Client: The target is a peptidylprolyl isomerase from Ochrophyta.

Target sequence: MRLRAHSQFFISVLPQSKILILSKHTRTGSKPSPGSNVKAHYTGWLDSFNSDKKFDSSYDRSKPFTFRVGTGQVIKGWDECVLDMKVGEKRQVVIPSNLGYGERGAGGIIPGGATLYFEMELLAIA

Starting nanobody: EVQLVESGGGLVQAGGSLRLSCVASGIDFDGHYTAWYRQPPGNERDWVATIYLSYTKYADSVKGRFTVSRDNAKNTLYLQMNSLEPEDTATYYCWDFPRNIWGQGTLVTVSS

Predicted starting complex, target first:
Amino acid sequence: MRLRAHSQFFISVLPQSKILILSKHTRTGSKPSPGSNVKAHYTGWLDSFNSDKKFDSSYDRSKPFTFRVGTGQVIKGWDECVLDMKVGEKRQVVIPSNLGYGERGAGGIIPGGATLYFEMELLAIA
Amino acid sequence: EVQLVESGGGLVQAGGSLRLSCVASGIDFDGHYTAWYRQPPGNERDWVATIYLSYTKYADSVKGRFTVSRDNAKNTLYLQMNSLEPEDTATYYCWDFPRNIWGQGTLVTVSS
Repeated sequence: MRLRAHSQFFISVLPQSKILILSKHTRTGSKPSPGSNVKAHYTGWLDSFNSDKKFDSSYDRSKPFTFRVGTGQVIKGWDECVLDMKVGEKRQVVIPSNLGYGERGAGGIIPGGATLYFEMELLAIA
Repeated sequence: EVQLVESGGGLVQAGGSLRLSCVASGIDFDGHYTAWYRQPPGNERDWVATIYLSYTKYADSVKGRFTVSRDNAKNTLYLQMNSLEPEDTATYYCWDFPRNIWGQGTLVTVSS
């Protein structure tokens, strides 16, 4: 691979339009197609995984969250993440604000400009 | 087929009250953060109030005047708006977290 300083810097800057995947468990299940209904569990934090800044978790409700993936029913970072997951996979992802709730935040619970830390588990494709 | 339908808006004099409703279909509000936003004419949408289980939170501009509540059996979110002022004039939207979906809104106009 031939690399130049400008090429490496340009490549490094591009990740702001993508989520960062920090860990995942490999699985043999299928990936969902765009438009599929999926069942997922999640936990979200504002500053780091497993911190005291948890803002929501479907595990606390013991109830999976169902949504239609790839259709904008959820933030862009979730659509991007879940479309790449296999059933049974658990994944830690970091979602920059432009793929999350932007400069305005959300619902009085997500501040403007926040980077979101999610642990996502894909349970089923319905 | 997830749908949020707001209602209860209208024209009201300053100092008056209105109660807004948002009925959801295709989803169940129980266990979700749900919120009201408003969009004043010519401006962006602003957060108004959030409810999660028994927990409520309000924007500073509406504290003490607005009350958010939810009836999970009717799958309906409410906003009771009291002591209305002309600056409360806006289209009011309900919103479901973690979804990124909005209804068509209901217009509230407060005359002086």

Consultant: All structures and binding effects discussed here are computed predictions, not measurements.

Client: Numbering sequentially along each chain, what does the binder mutation I101P do?

Consultant: Ile101, in CDR3, rests against the target's Gln73. The mutant underperforms the starting design by a wide margin in silico, so the start remains our template. Proline still touches Gln73, so the contacts don't explain the drop. Its ring may constrain the backbone unfavorably.

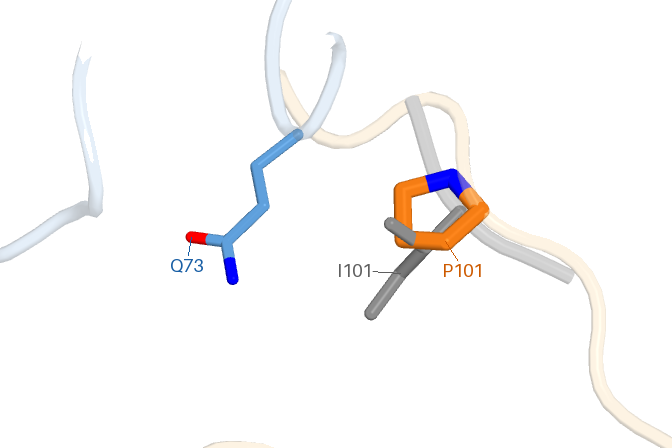
I101P beside target Gln73, with the old side chain gray, the new one orange and the target blue. Each close-up shows one of several predicted models, with close polar atoms joined by dashes; the text follows the consensus of the predictions, so the two can differ.

Client: What about N100T, next door?

Consultant: Asn100 makes a backbone-to-backbone hydrogen bond with target Gln73 and leans on Val74. Computed binding goes up, and this mutant becomes the template. Threonine keeps both contacts, adds a hydrogen bond to the target's Gly72 backbone and reaches Ile75. Its hydroxyl and methyl groups plausibly suit this mix of exposed backbone and aliphatic side chains.

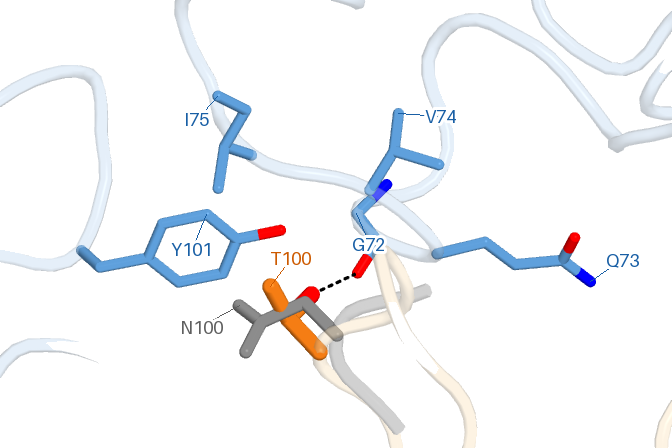
N100T with target Gly72, Gln73, Val74 and Ile75.

Client: How does Y33I fare?

Consultant: Tyr33, in CDR1, lies against target Asp56 and Ile109. The mutant is more likely to bind, by the model, and is carried forward. Isoleucine keeps the same partners, while binder His32 gains a hydrogen bond to target Arg61, binder Trp95 meets target Tyr101, and binder Phe97 trades target Asp56 for Tyr42. The smaller side chain may let its neighbors settle differently.

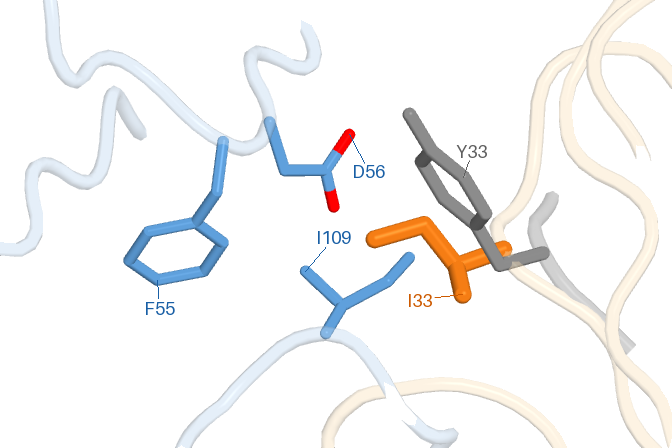
Y33I with target Phe55, Asp56 and Ile109.

Client: And T50N+Y52Q, in CDR2?

Consultant: Thr50 hydrogen-bonds to the target's Gly107 backbone, and Tyr52 to its Asp56. Computed binding goes down, so the template stays. Both new amides merely graze the target, and binder Lys57 also loses its bond to the backbone of target Gly108. The missing hydrogen bonds are a likely cause, though neither mutation can be blamed alone.

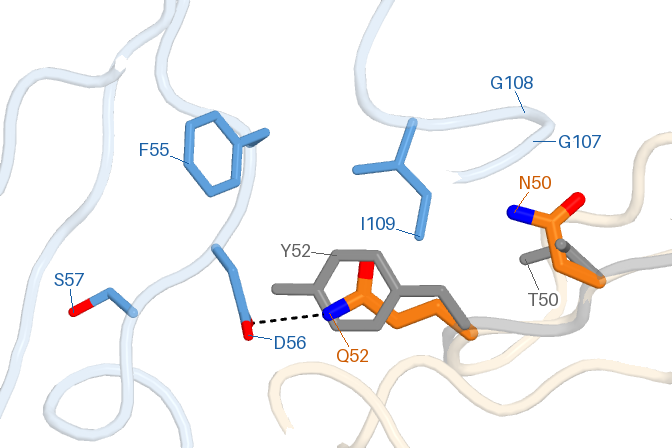
T50N+Y52Q with target Asp56, Gly107, Gly108 and Ile109.

Client: What happens with P98L?

Consultant: Pro98, in CDR3, nestles among target Phe65, Val74 and Trp78, and its backbone bonds to the target's Ile75 and Tyr101. This mutant underperforms in silico and is set aside. Leucine touches target Tyr42, Phe65 and Trp78 but makes neither backbone bond. Hydrophobicity alone seems insufficient, and proline probably holds the loop in a shape that fits the pocket.

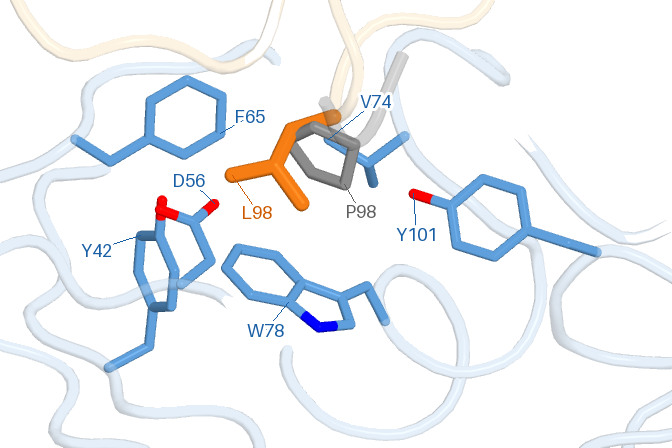
P98L among target Tyr42, Phe65, Val74, Trp78 and Tyr101.

Client: How about T50S?

Consultant: Thr50 offers that hydrogen bond to the backbone of target Gly107. By the model, the serine mutant is less likely to bind, so threonine stays. The bond survives, leaving no obvious explanation in the contacts. Threonine's methyl group may orient the hydroxyl or fill a little space.

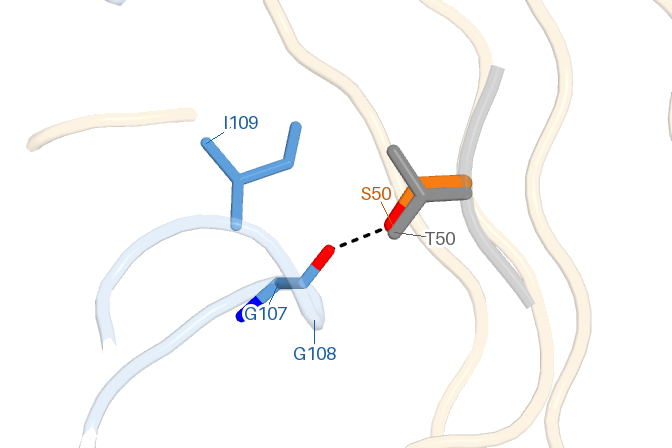
T50S beside target Gly107, Gly108 and Ile109.

Client: What does P98Q+I101S do?

Consultant: Pro98 occupies the target's aromatic pocket, and Ile101 covers its Gln73. Computed binding falls sharply, and the template is unchanged. Gln98 hydrogen-bonds to target Tyr42 and still touches Phe65, but gives up Val74, Trp78 and both backbone bonds. Ser101 finds no lasting partner. Replacing nonpolar packing with polar groups is probably costly, though the two effects can't be separated.

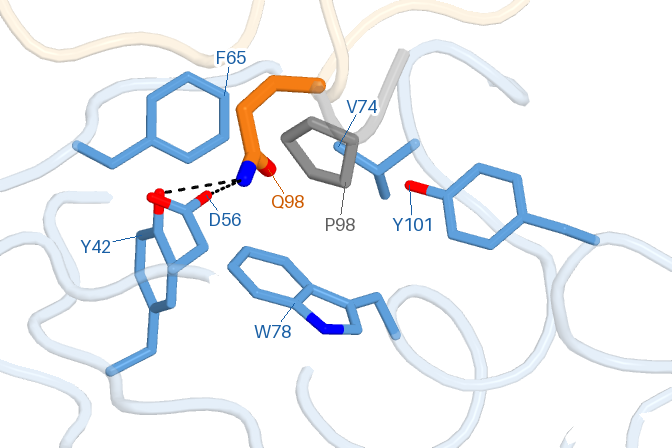
P98Q among target Tyr42, Phe65, Val74, Trp78 and Tyr101.

Client: And Y52K+R99F?

Consultant: Tyr52 hydrogen-bonds to target Asp56. Arg99, in CDR3, lies on target Phe65 and bonds through its backbone to target Tyr101. The pair outperforms the template in silico and replaces it. Lys52 forms a salt bridge with Asp56 and a hydrogen bond to the target's Phe55 backbone. Phe99 keeps arginine's contacts and adds target Gln73 and Val74. Charge pairing, broader packing or both could account for the gain.

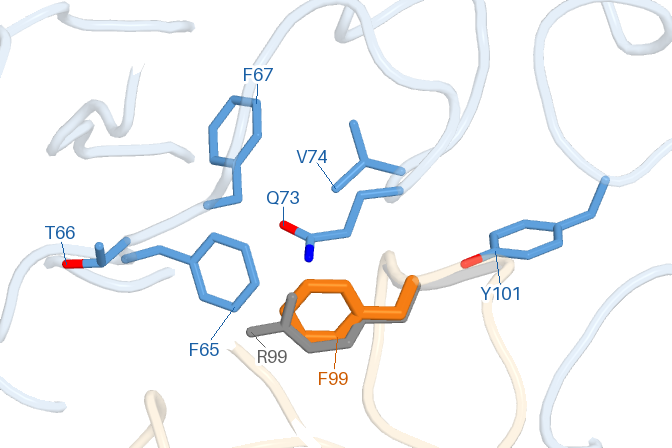
R99F with target Phe65, Gln73, Val74 and Tyr101.

Client: What comes of I33Y+F97L?

Consultant: Ile33 touches target Asp56 and Ile109, while Phe97, in CDR3, sits among the target's Tyr42, Phe55, Tyr101, Ile110 and Phe118. Computed binding is about the same, and the template stays. Tyr33 keeps Ile109, and Leu97 meets only target Asp56 and Tyr101. Binder Pro98 and Phe99 pick up target Tyr42 and Phe67, respectively, which may offset the lost aromatic packing.

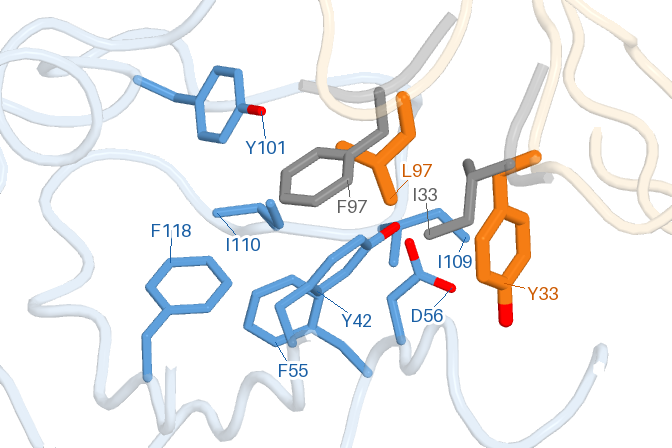
I33Y+F97L with target Tyr42, Phe55, Asp56, Tyr101 and Ile109.

Client: How does F99L compare?

Consultant: Phe99 spreads over target Phe65, Gln73 and Val74. The mutant performs on a par with the template in silico and isn't adopted. Leucine loses that packing but keeps the backbone bond to target Tyr101, and binder Ile27 now contacts Phe65. The aromatic ring appears dispensable here.

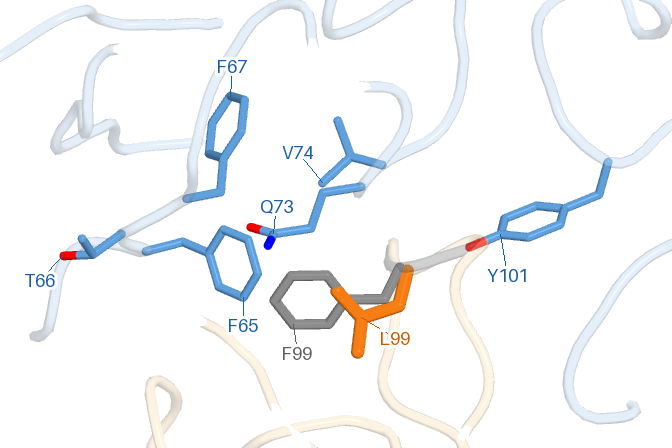
F99L with target Phe65, Gln73, Val74 and Tyr101.

Client: What about Y55H?

Consultant: The binder's Tyr55, in CDR2, only brushes target Ile109. The model finds the mutant about as likely to bind, so tyrosine remains. Histidine makes no consistent contact, and there was probably little to lose at this peripheral position.

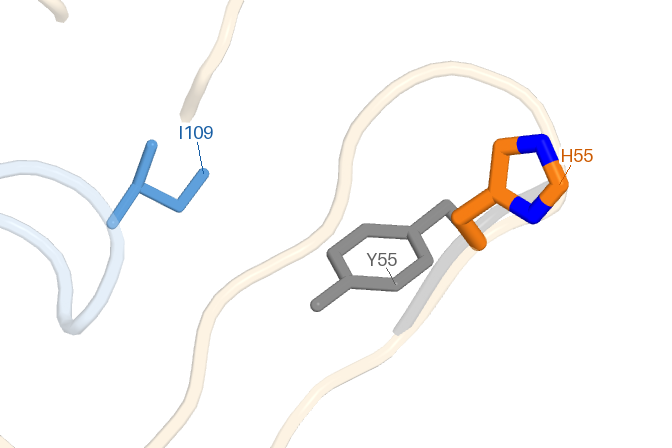
Y55H near target Ile109.

Client: And K52N?

Consultant: Lys52 pairs with target Asp56 and bonds to the Phe55 backbone. Computed binding hardly moves, and lysine is kept. Asparagine loses both interactions and just skims target Ile109. The salt bridge may be worth less than it looks, perhaps because charged groups must shed water to pair.

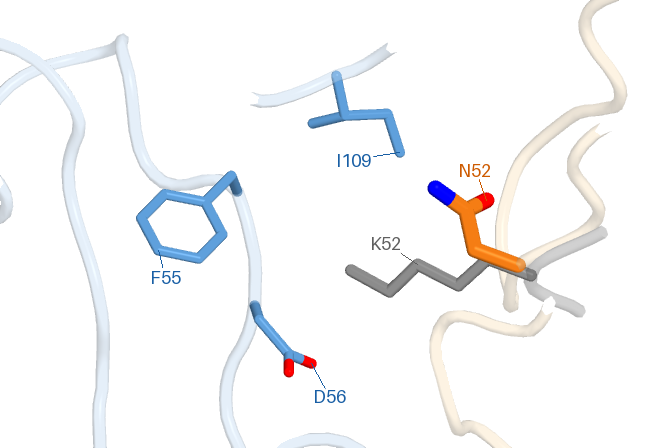
K52N with target Phe55, Asp56 and Ile109.

Client: What does I101V do?

Consultant: Ile101 lies against target Gln73. In silico the mutant roughly matches the template, which stays. Valine preserves the contact, so a shorter branched hydrophobic side chain seems sufficient.

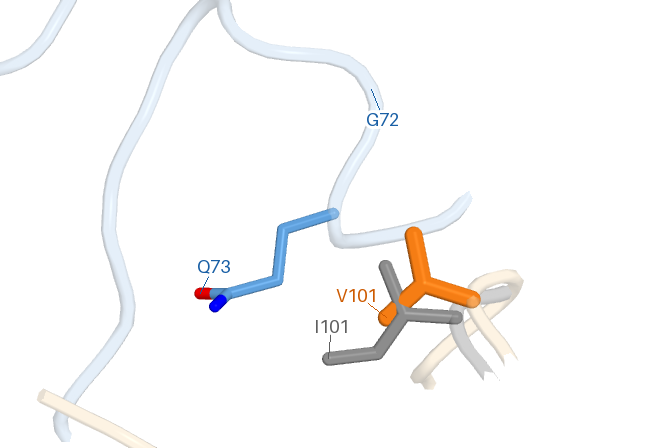
I101V beside target Gly72 and Gln73.

Client: How does I27L fare?

Consultant: Ile27, in CDR1, has only a glancing contact with target Thr66. Computed binding is essentially unchanged, and the mutation isn't kept. Leucine has no stable partner on the target, suggesting that this position contributes little directly.

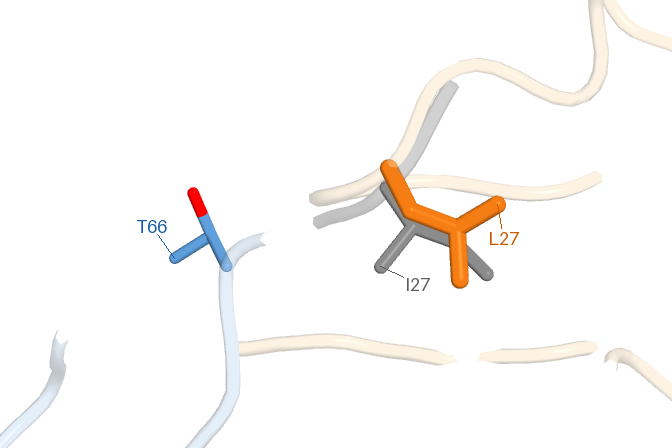
I27L near target Thr66.

Client: What happens with H32Q?

Consultant: His32, in CDR1, hydrogen-bonds to target Arg61 and presses against both it and Phe65. The mutant is about equally likely to bind, by the model, so histidine stays. Glutamine retains the hydrogen bond and the Phe65 contact, and the backbone of binder Gly31 gains a bond to Arg61. Either polar side chain seems able to serve.

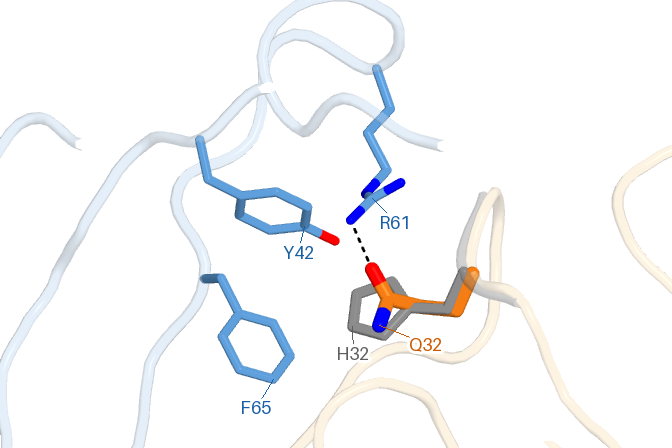
H32Q with target Tyr42, Arg61 and Phe65.

Client: And the reversion T100N?

Consultant: Thr100 bonds to the backbones of target Gly72 and Gln73 and touches Val74 and Ile75. Computed binding stays about level, and the template keeps threonine. Asparagine loses the Gly72 bond but holds the other contacts and reaches target Tyr101. Threonine's earlier advantage may therefore depend on the surrounding residues, which have since changed.

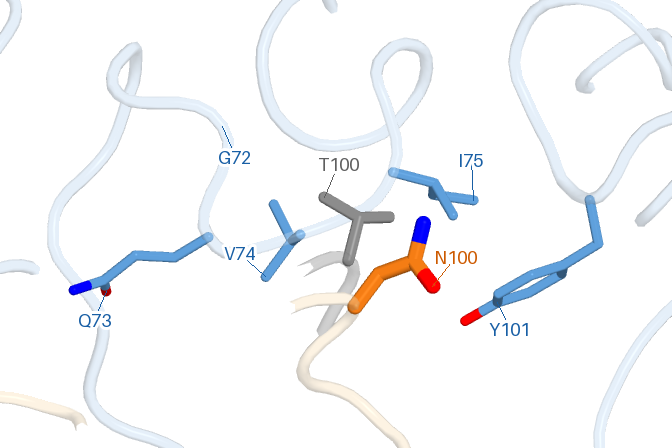
T100N with target Gly72, Gln73, Val74, Ile75 and Tyr101.

Client: What about G31L?

Consultant: Gly31, in CDR1, is just within reach of target Asp56 and Arg61. The mutant underperforms in silico and is dropped. Leucine settles against Arg61, but binder Lys52 loses its salt bridge and binder Phe99 its backbone bond to target Tyr101. Added bulk or lost glycine flexibility may shift the neighboring loops.

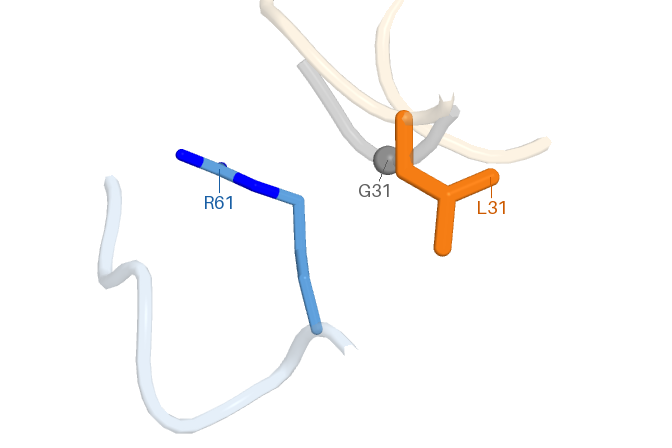
G31L beside target Arg61.

Client: How does I27V+K52L compare?

Consultant: Ile27 grazes target Thr66, while Lys52 engages target Asp56 and the Phe55 backbone. By the model, this mutant is far less likely to bind, so the template stands. Neither new residue holds a contact, and binder Phe99 loses its backbone bond to target Tyr101. Since K52N is tolerated, the missing salt bridge alone is an unlikely explanation. A nonpolar leucine may sit poorly near Asp56, but neither mutation appears on its own.

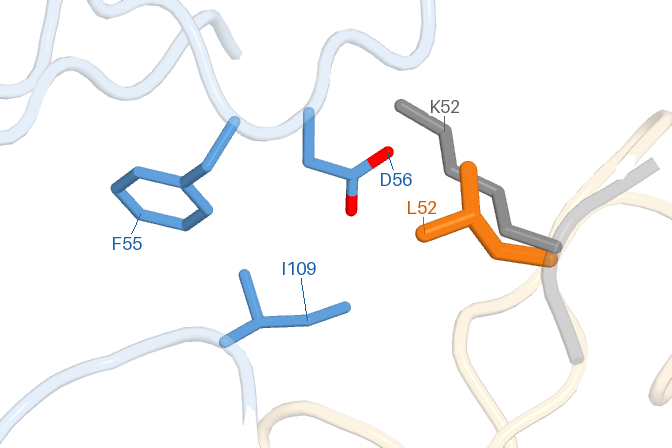
K52L with target Phe55, Asp56 and Ile109.

Client: Which design is best overall?

Consultant: The one carrying Y33I+Y52K+R99F+N100T. It far outperforms the start in silico, and its interface is predicted with confidence.

Final sequence: EVQLVESGGGLVQAGGSLRLSCVASGIDFDGHITAWYRQPPGNERDWVATIKLSYTKYADSVKGRFTVSRDNAKNTLYLQMNSLEPEDTATYYCWDFPFTIWGQGTLVTVSS

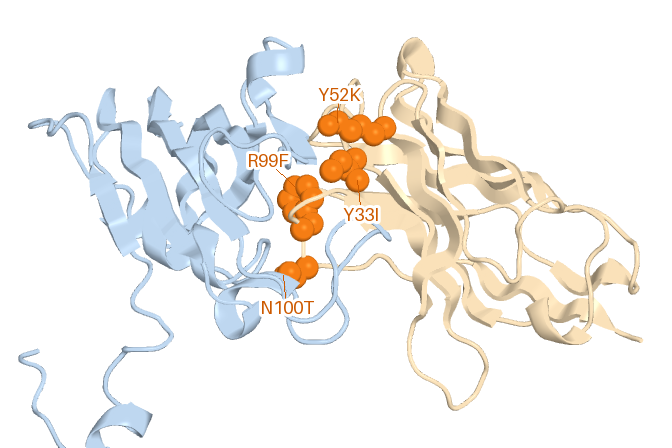
The final complex, with the target pale blue, the binder pale orange and side chains that differ from the start as orange spheres.

Client: So what does this target want from a binder?

Consultant: The predictions favor a largely hydrophobic CDR3 that fills the target's aromatic pocket while making backbone hydrogen bonds to its Gln73, Ile75 and Tyr101. On the binder, proline is preferred at 98. Phenylalanines at 97 and 99 pack broadly, although leucine is tolerated at 99 and, alongside I33Y, at 97. Position 100 takes threonine, or asparagine in the final setting, and 101 takes isoleucine or valine.

Around the pocket, the model favors binder Gly31, histidine or glutamine at 32 facing target Arg61, and isoleucine at 33, at least with Phe97. It prefers threonine at 50 against the target's Gly107 loop, and accepts lysine or asparagine at 52. In the binder's framework, Glu44 and Asp46 pair with target Arg104, while Tyr37 and Trp47 bond to the Gly107 backbone, though no mutant tests their importance.

The predictions argue against leucine at 31 or 98, serine at 50 and proline at 101, and against the combinations T50N+Y52Q, P98Q+I101S and I27V+K52L. Preserving loop shape appears to matter more to computed binding than adding any single contact.